# Stepwise edits to a minibinder against a P-II family nitrogen regulator

Target, from a Candidatus Melainabacteria bacterium: MSSGFNASVASRSYTGLQPASQNTKYGDKEKEPAMKLVTAIIQPFMIDRLARALFKAPISGYTVTESQGSAKPDMSNPQYLVPRSKVEIVIREEHVEELINIILHAVGTHQDGDGLLFVTNIDQVVDIASGKRGADALKISPE

Starting binder, 85 residues: MIRFDRSPLVNASEGAGGVLLGTMTEAAYLAFRAAHPEAFHGDTARARVEDEDGRRWLLQMVAYDDDDRLIVNTQLTPIPASDDR

Here is the predicted structure of the unmutated complex.
């Protein structure tokens, strides 16, 4: 009876289903999928709740960095840094709004100090193990 | 200042700045919620507390269900000595 964990499948198993060069069935000449980095700076005690919410999200994985941040004096002494967790998630643009809502629901308390989320463009994504690029570098299917 | 017993905080680990992260027992969480509803917005609590040793903390707790157990993730952030007054 090994695991009661739901932590698995965030890994990258994908696929190898296509060679990188031949890739899309219907090339859409208008636009290749845009890749985004979603960064959330959140309170450390909320990490577990976020991790559980992300288990079912359309992502291939995420990174957490322990940090400290300066907050404007909404409630604190301006001389002090406060503990923060930085969560970084690479994702296709089409899933960004869904991910934002998942994060807000998981870590928002409707009080000052909840944190900040921002989205930035990514020019290029490469899976280090396979060399796959762009959207093919991400595995978000349950495989 | 709310009095706070740290003994129900389990698996606590110390992070940067002396912050403690761990979990509270369900019984201690429910007792705290019953005694201090003003500290809560939904499942999340925030309160300034003083422990048995006279140390002061910003207490934050969030609760969620995991397979019929209530998990209460808890953070204690030290309050600087200049705020002891």
């Amino acid at each position: 009876m090994s695991s009661g964990f739901n932590a698995s499948v965030a890994s990258r198993s994908y696929t190898g289903l296509q060679p990188a060069s031949q890739n899309t069935k219907y090339g859409d000449k208008e636009k290749e999928p845009a890749m985004k980095l979603v960064t959330a700076i959140i309170q450390p005690f909320m990490i577990d709740r976020l991790a559980r919410a992300l288990f079912k999200a359309p992502i291939s994985g995420y990174t957490v960095t322990e940090s400290q941040g300066s907050a404007k004096p909404d409630m604190s002494n301006p001389q002090y840094l406060v503990p923060r967790s930085k969560v970084e998630i690479v994702i296709r643009e089409e899933h960004v709004e869904e991910l934002i809502n998942i994060i807000l629901h998981a870590v928002g308390t409707h009080q000052d100090g909840d944190g900040l989320l921002f989205v930035t463009n990514i020019d290029q994504v490469v899976d280090i193990a396979s060399g796959k690029r762009g959207a093919d570098a991400l595995k978000i299917s349950p495989e | 200042m709310i009095r706070f017993d740290r003994s129900p905080l389990v698996n606590a680990s110390e992070g940067a700045g002396g912050v403690l992260l761990g979990t509270m027992t369900e019984a201690a969480y429910l007792a705290f919620r019953a005694a201090h509803p003003e500290a809560f917005h939904g499942d999340t609590a925030r309160a300034r507390v003083e422990d048995e040793d006279g140390r002061r903390w910003l207490l934050q707790m969030v609760a969620y269900d995991d397979d019929d157990r209530l998990i209460v993730n808890t953070q204690l952030t030290p309050i600087p000595a200049s705020d002891d007054r």

The binder's strands lay against a helical stretch of the target carrying Pro44, Phe45, Met46, Asp48, Arg49 and Arg52, flanked by strands and loops. All structures and binding outcomes were computational estimates, and none was measured.

Each step edited the best binder so far, called the parent sequence, and was compared with it. Edited residues always belong to the binder.

## Step 1: alanine in place of Gln60, phenylalanine in place of Asp83

Gln60 hydrogen-bonded to target Gln43 and rested on target Phe45; Asp83 had no stable partner. The pair was predicted to improve binding and was carried forward. The binder shifted, with Ala60 still on Phe45 and Phe83 against target Asn77 and Tyr80. Binder Arg46 gained bonds to target Gln43 and Asp114, and binder Tyr64 reached target Arg49. Neither edit could be credited alone.

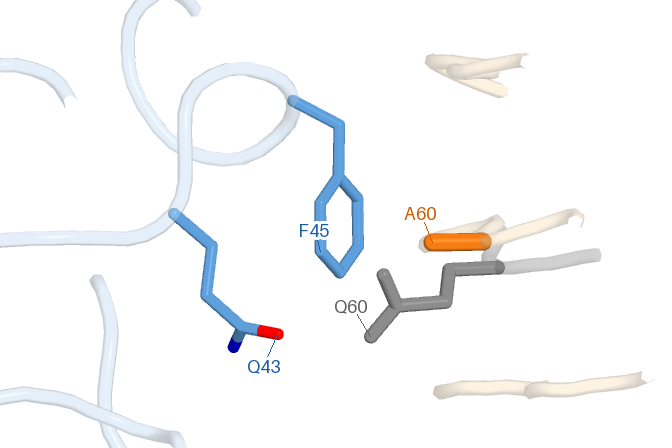
Alanine in place of Gln60 near target Gln43 and Phe45, with the old side chain gray, the new one orange and target residues blue. The close-ups each come from a single predicted structure, whose polar contacts are dashed; the text follows the consensus of the predictions, so the two can differ.

## Step 2: tyrosine in place of Arg46

Arg46 hydrogen-bonded to target Gln43, touched Gln111 and formed a salt bridge with Asp114. Predicted binding improved, and the edit was kept. Tyr46 retained the hydrogen bond and lay against target Gln43 and Phe45, suggesting that aromatic packing outweighed the lost salt bridge.

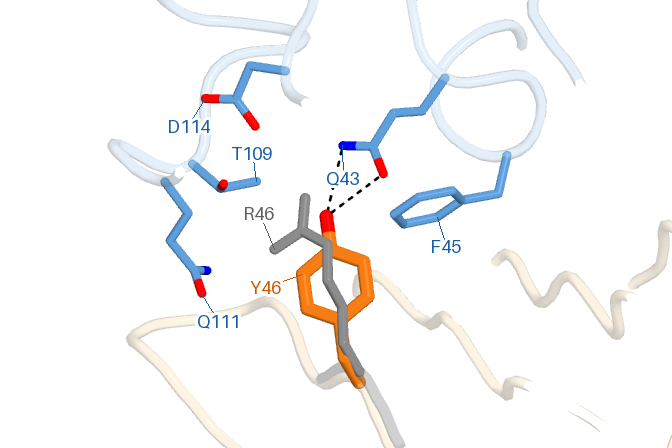
Tyrosine in place of Arg46, with target Gln43, Phe45, Gln111 and Asp114.

## Step 3: methionine in place of Gln75

Gln75 covered target Pro44 and Phe45 and hydrogen-bonded to the latter's backbone. The edit left the binder about as potent in prediction and was not kept. Methionine preserved the packing without the bond, while binder Tyr46 gained target Gln111. The bond was apparently replaceable.

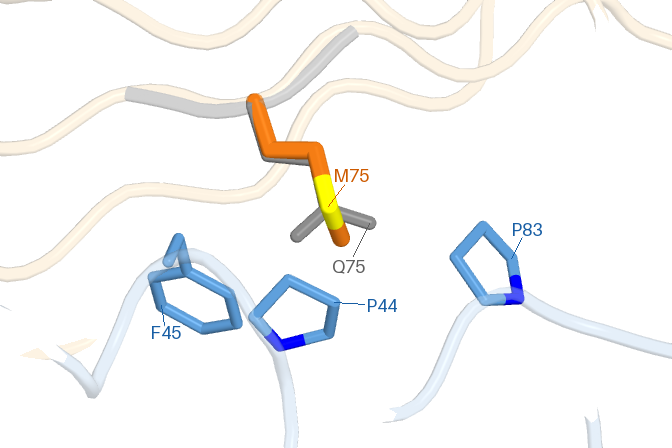
Methionine in place of Gln75, with target Pro44 and Phe45.

## Step 4: isoleucine in place of Val19, phenylalanine in place of Leu21

Val19 touched target Pro83, and Leu21 touched target Pro44 and Phe45. These edits hurt predicted binding severely and were discarded. Ile19 still met Pro83, but Phe21 lost Phe45, and binder Gln75 lost Pro44. The added bulk may have disturbed a close fit.

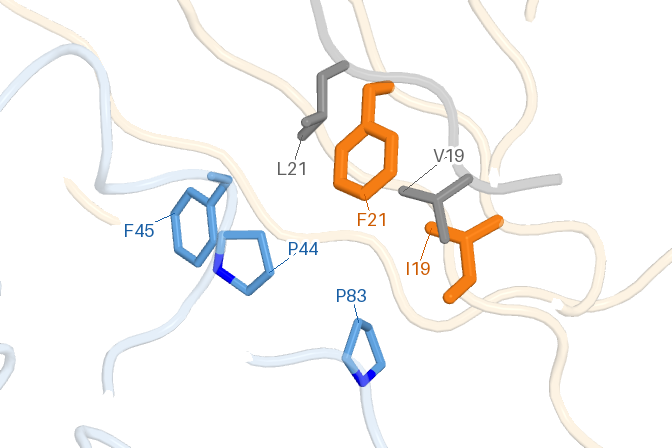
Isoleucine in place of Val19 and phenylalanine in place of Leu21, with target Pro44, Phe45 and Pro83.

## Step 5: serine in place of His41, glutamate in place of Asp66

His41 leaned on target Gln111, and Asp66 formed a salt bridge with target Arg52. The pair was predicted to impair binding and was dropped. Serine only grazed Gln111, and glutamate, despite its matching charge, found no lasting partner. Either loss could have outweighed new contacts made by binder Tyr46 and Phe83.

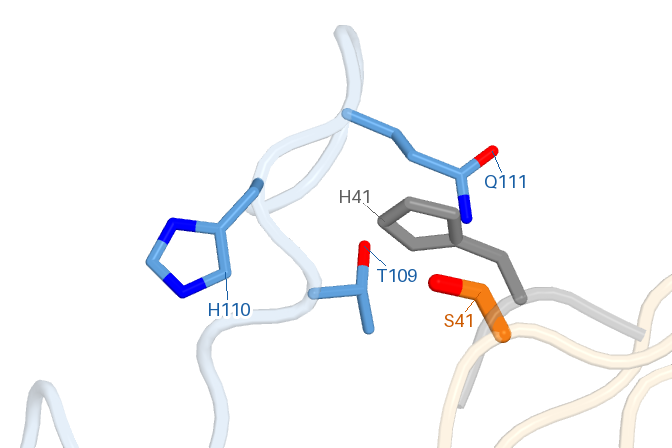
Serine in place of His41, with target Thr109, His110 and Gln111.

## Step 6: threonine in place of Phe83

Phe83 rested on target Asn77. Predicted binding held steady, and the parent sequence stood. Threonine made no persistent contact, so the ring seemed to contribute little in this background.

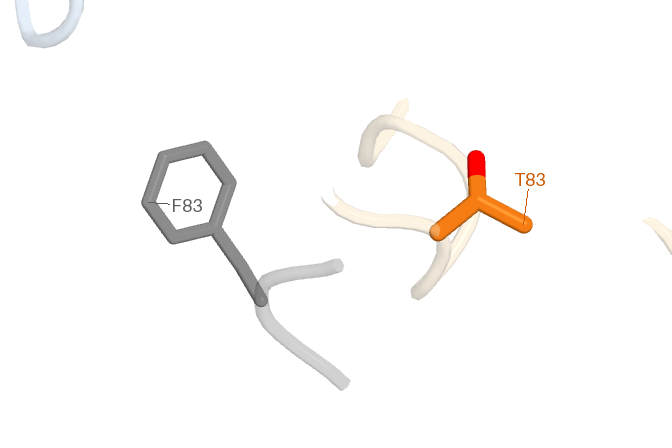
Threonine in place of Phe83, with the old binder laid onto the new pose.

## Step 7: valine in place of Thr74

Thr74 only brushed target Phe45. The edit rendered the binder more potent in prediction and was adopted. Valine was equally peripheral, but binder Tyr64 gained hydrogen bonds to target Asp48 and the Arg49 backbone, and binder Ile71 reached target Arg52. The effect was probably indirect, perhaps because valine favors strand structure.

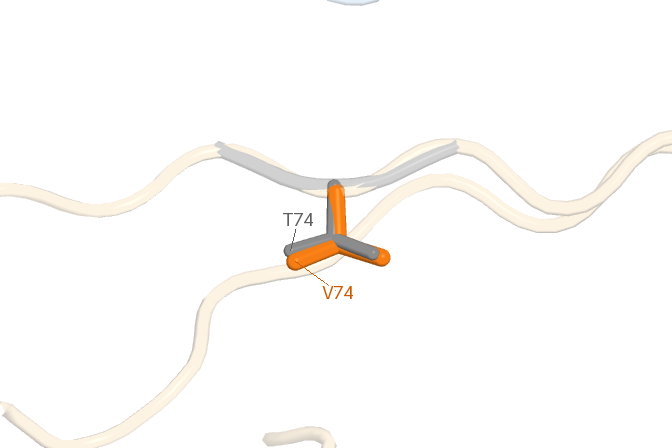
Valine in place of Thr74, with no target residue close enough to draw.

## Step 8: threonine in place of Val19

Val19 lay against target Pro83. The edit did not change predicted binding appreciably and was set aside. Threonine kept the contact, presumably because its branched shape resembles valine's.

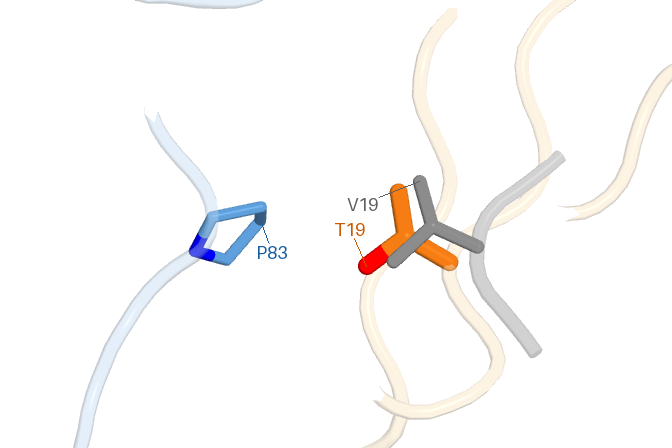
Threonine in place of Val19, with target Pro83.

## Step 9: methionine in place of Leu21, phenylalanine in place of Tyr64, lysine in place of Pro80

Leu21 covered target Pro44 and Phe45, Tyr64 hydrogen-bonded to target Asp48 and the Arg49 backbone, and Pro80 touched target Tyr80. The edits were predicted to impair binding and were not retained. Met21 kept its contacts, while Phe64, lacking a hydroxyl, packed without hydrogen bonds. Lys80 left Tyr80, and binder Ile71 left target Arg52. Any of these losses may have contributed.

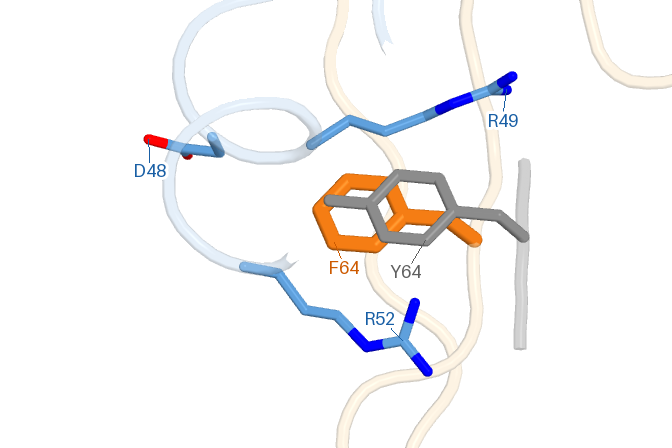
Phenylalanine in place of Tyr64, with target Asp48, Arg49 and Arg52.

## Step 10: methionine in place of Gly15, serine in place of Ala16, aspartate in place of Ala28

Gly15 and Ala16, in the first strand, scarcely reached target Glu66; helical Ala28 had no stable partner. Predicted binding improved, and all three edits entered the parent sequence. Met15 settled against target Pro44 and Glu66, and Ser16 hydrogen-bonded to Glu66 through both backbone and side chain. Asp28 remained unengaged. The extended interface plausibly explained the gain, although no edit was tested alone.

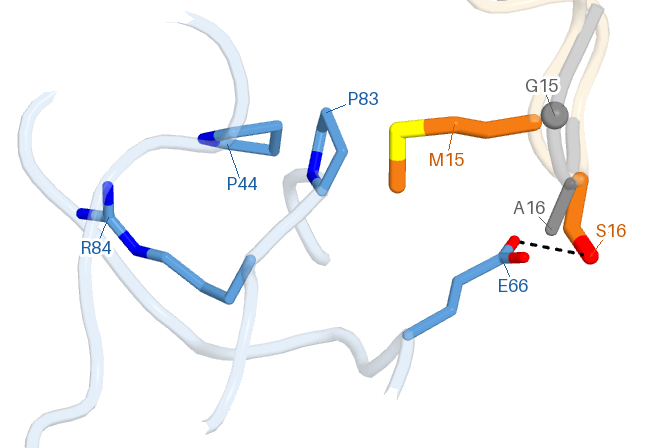
Methionine in place of Gly15 and serine in place of Ala16, with target Pro44, Glu66, Pro83 and Arg84.

## Step 11: asparagine in place of Asp43, aspartate in place of Leu58

Asp43 formed a salt bridge with target Arg49, and Leu58 touched target Met75. The pair made the binder neither more nor less potent in prediction and was not kept. Both contacts disappeared, suggesting that they were dispensable.

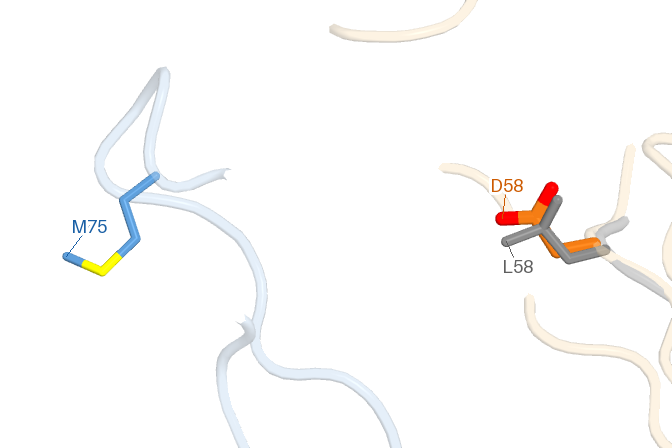
Aspartate in place of Leu58, with target Met75.

## Step 12: threonine in place of Val19

Val19 still met target Pro83 in the updated parent sequence. As before, the edit made little difference to predicted binding, and valine stayed. Threonine again held the contact, consistent with shape mattering more than polarity.

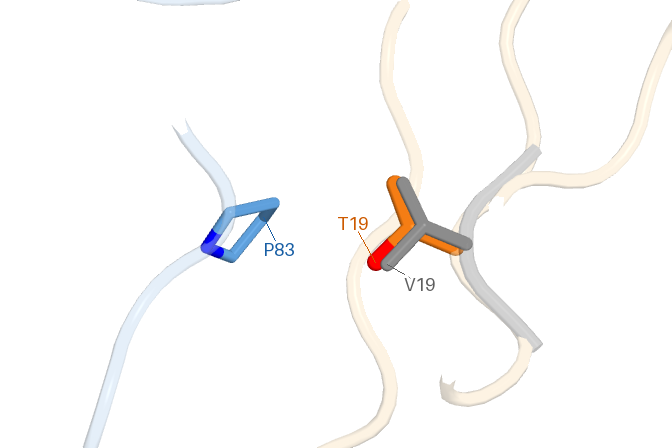
Threonine in place of Val19, beside target Pro83.

## Step 13: serine in place of Thr44, glutamine in place of Val62, glutamate in place of Phe83

Thr44 touched target Thr109, Val62 sat on target Phe45 and Met46, and Phe83 met target Asn77 and Tyr80. The set was predicted to impair binding greatly and was discarded. Ser44 kept its contact, and Gln62 and Glu83 added hydrogen bonds to target Arg49 and Asn77, respectively. However, binder Tyr64 lost its bond to the Arg49 backbone, and binder Asp66 no longer packed against target Arg52. A polar amide on the hydrophobic patch was one possible cause.

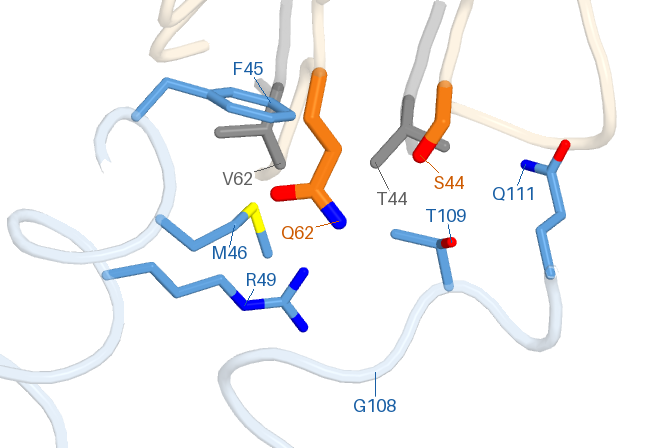
Glutamine in place of Val62 and serine in place of Thr44, with target Phe45, Met46, Arg49 and Thr109.

## Step 14: arginine in place of Glu14

Glu14 had no lasting target contact. Predicted binding held steady, and the edit was not adopted. Arginine also found no partner, probably explaining why the charge reversal mattered little.

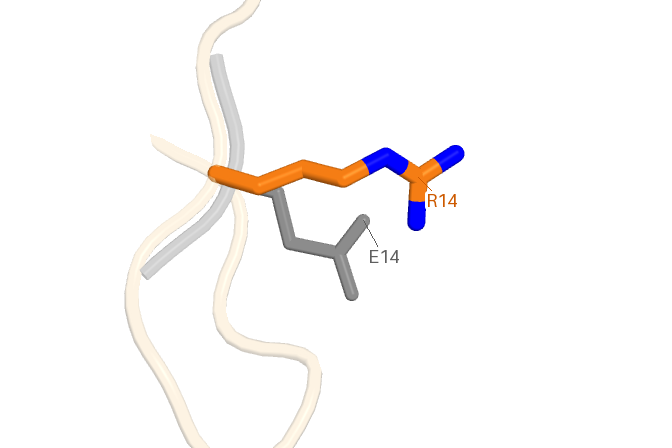
Arginine in place of Glu14, with no target residue close enough to draw.

## Step 15: glutamate in place of Gln75

Gln75 lay over target Pro44 and Phe45, bonded to the Phe45 backbone. The edit rendered the binder less potent in prediction and was dropped. Glutamate kept these contacts, but binder Leu21 lost Phe45 and binder Phe83 lost target Asn77. Since methionine had been tolerated, placing a charge against this nonpolar surface was the likely cost.

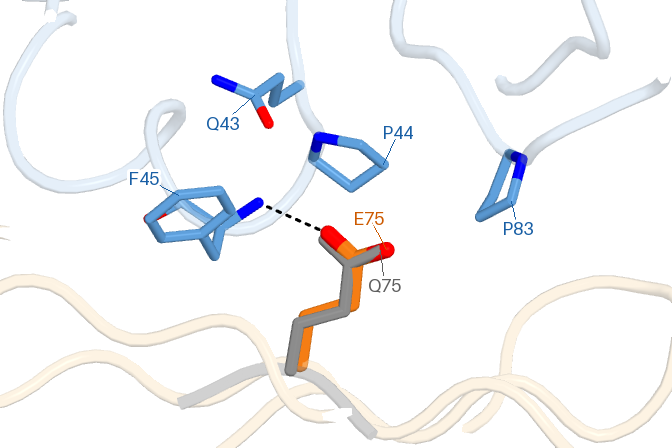
Glutamate in place of Gln75, with target Gln43, Pro44 and Phe45.

## Step 16: isoleucine in place of Val62, tyrosine in place of Gln75, methionine in place of Thr77

Val62 touched target Phe45 and Met46, Gln75 target Pro44 and Phe45, and Thr77 target Pro83. These edits hurt predicted binding severely and were discarded. The variant could not be placed reliably on the target, so its contacts were unknown. Each replacement was larger, making crowding a possibility.

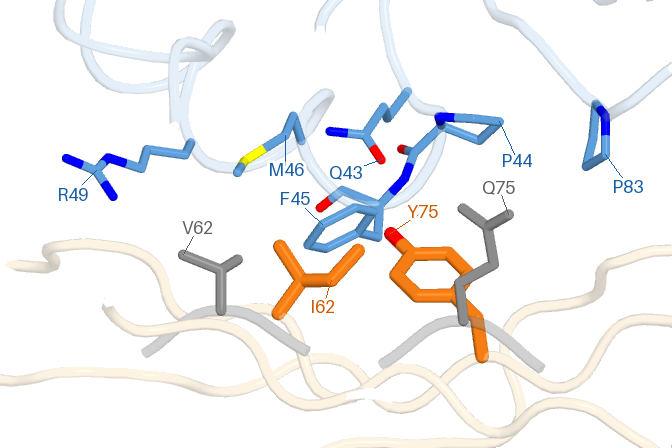
Tyrosine in place of Gln75 and isoleucine in place of Val62, laid onto the earlier pose near target Pro44, Phe45 and Met46.

## Step 17: lysine in place of His41

His41 rested against target Gln111. The edit was not predicted to shift binding, and histidine stayed. Lysine maintained the contact, suggesting that a ring was unnecessary.

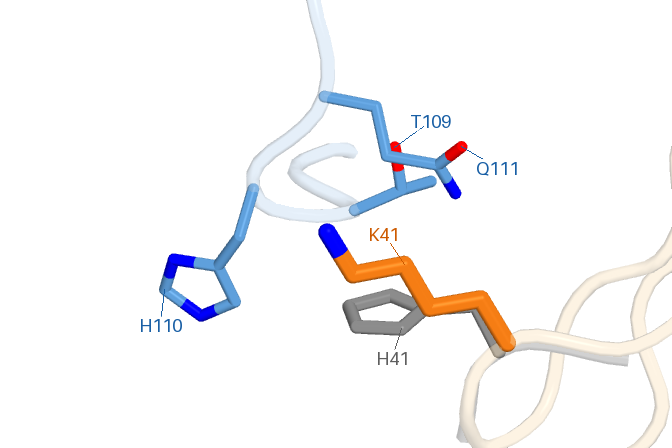
Lysine in place of His41, with target Thr109, His110 and Gln111.

## Step 18: lysine in place of Ile71

Ile71 lay against target Arg52. Predicted binding deteriorated, and the edit was dropped. Lysine made no stable contact, and binder Tyr64 lost both Arg52 and its bond to the target Arg49 backbone. Repulsion between lysine and arginine may have loosened this region.

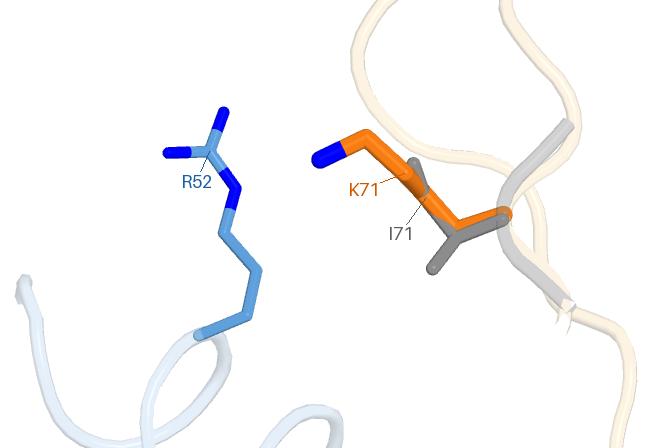
Lysine in place of Ile71, with target Arg52.

## Step 19: isoleucine in place of Tyr64

Tyr64 packed against target Arg49 and Arg52 and hydrogen-bonded to the Arg49 backbone. The edit made the binder less potent in prediction and was not kept. Isoleucine touched both arginines and target Asp48 but could not form the bond, and binder Asp66 and Ile71 stopped packing against Arg52. Tyrosine's ring and hydroxyl seemed to organize this cluster.

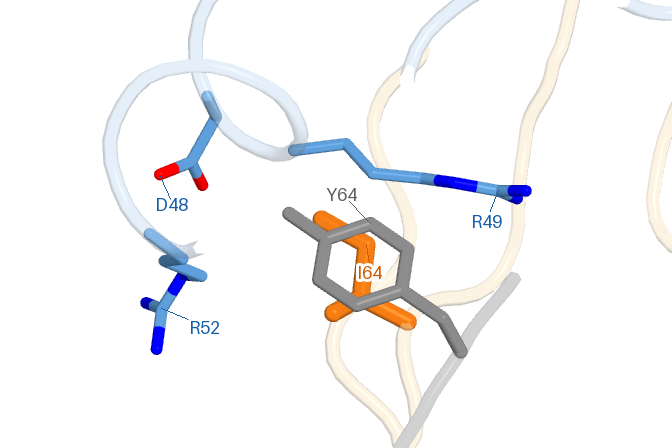
Isoleucine in place of Tyr64, with target Asp48, Arg49 and Arg52.

## Final design and target preferences

The best design arose in step 10 and carried Met15, Ser16, Asp28, Tyr46, Ala60, Val74 and Phe83. It had a confidently modelled interface and was predicted to bind far better than the starting binder.

Final binder: MIRFDRSPLVNASEMSGGVLLGTMTEADYLAFRAAHPEAFHGDTAYARVEDEDGRRWLLAMVAYDDDDRLIVNVQLTPIPASFDR

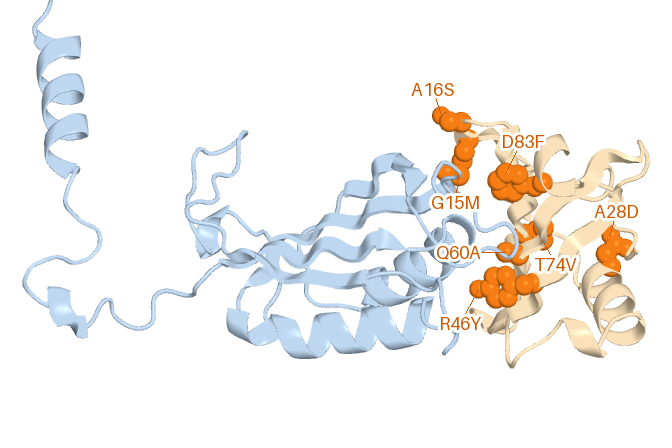
The final complex, with the target pale blue, the binder pale orange and side chains differing from the start as orange spheres.

The predictions favored close, uncharged packing over target Pro44, Phe45 and Met46. The binder supplied it through nonpolar Met15, Leu21, Ala60 and Val62, with glutamine or methionine at position 75. Binder Tyr46 combined aromatic packing with a hydrogen bond to target Gln43, Ser16 bonded to target Glu66, and Val74 appeared to help indirectly.

At target Arg49 and Arg52, the predictions favored binder Tyr64, nonpolar Ile71 and the short carboxylate of Asp66, although Asp66 was never edited alone. Binder positions 14, 19, 41, 43, 58 and 83 each tolerated a replacement.

The predictions disfavored negative charge at binder position 75, positive charge at 71 and isoleucine at 64. Combined edits that added bulk or polarity around target Phe45 fared worst, even when they formed new hydrogen bonds.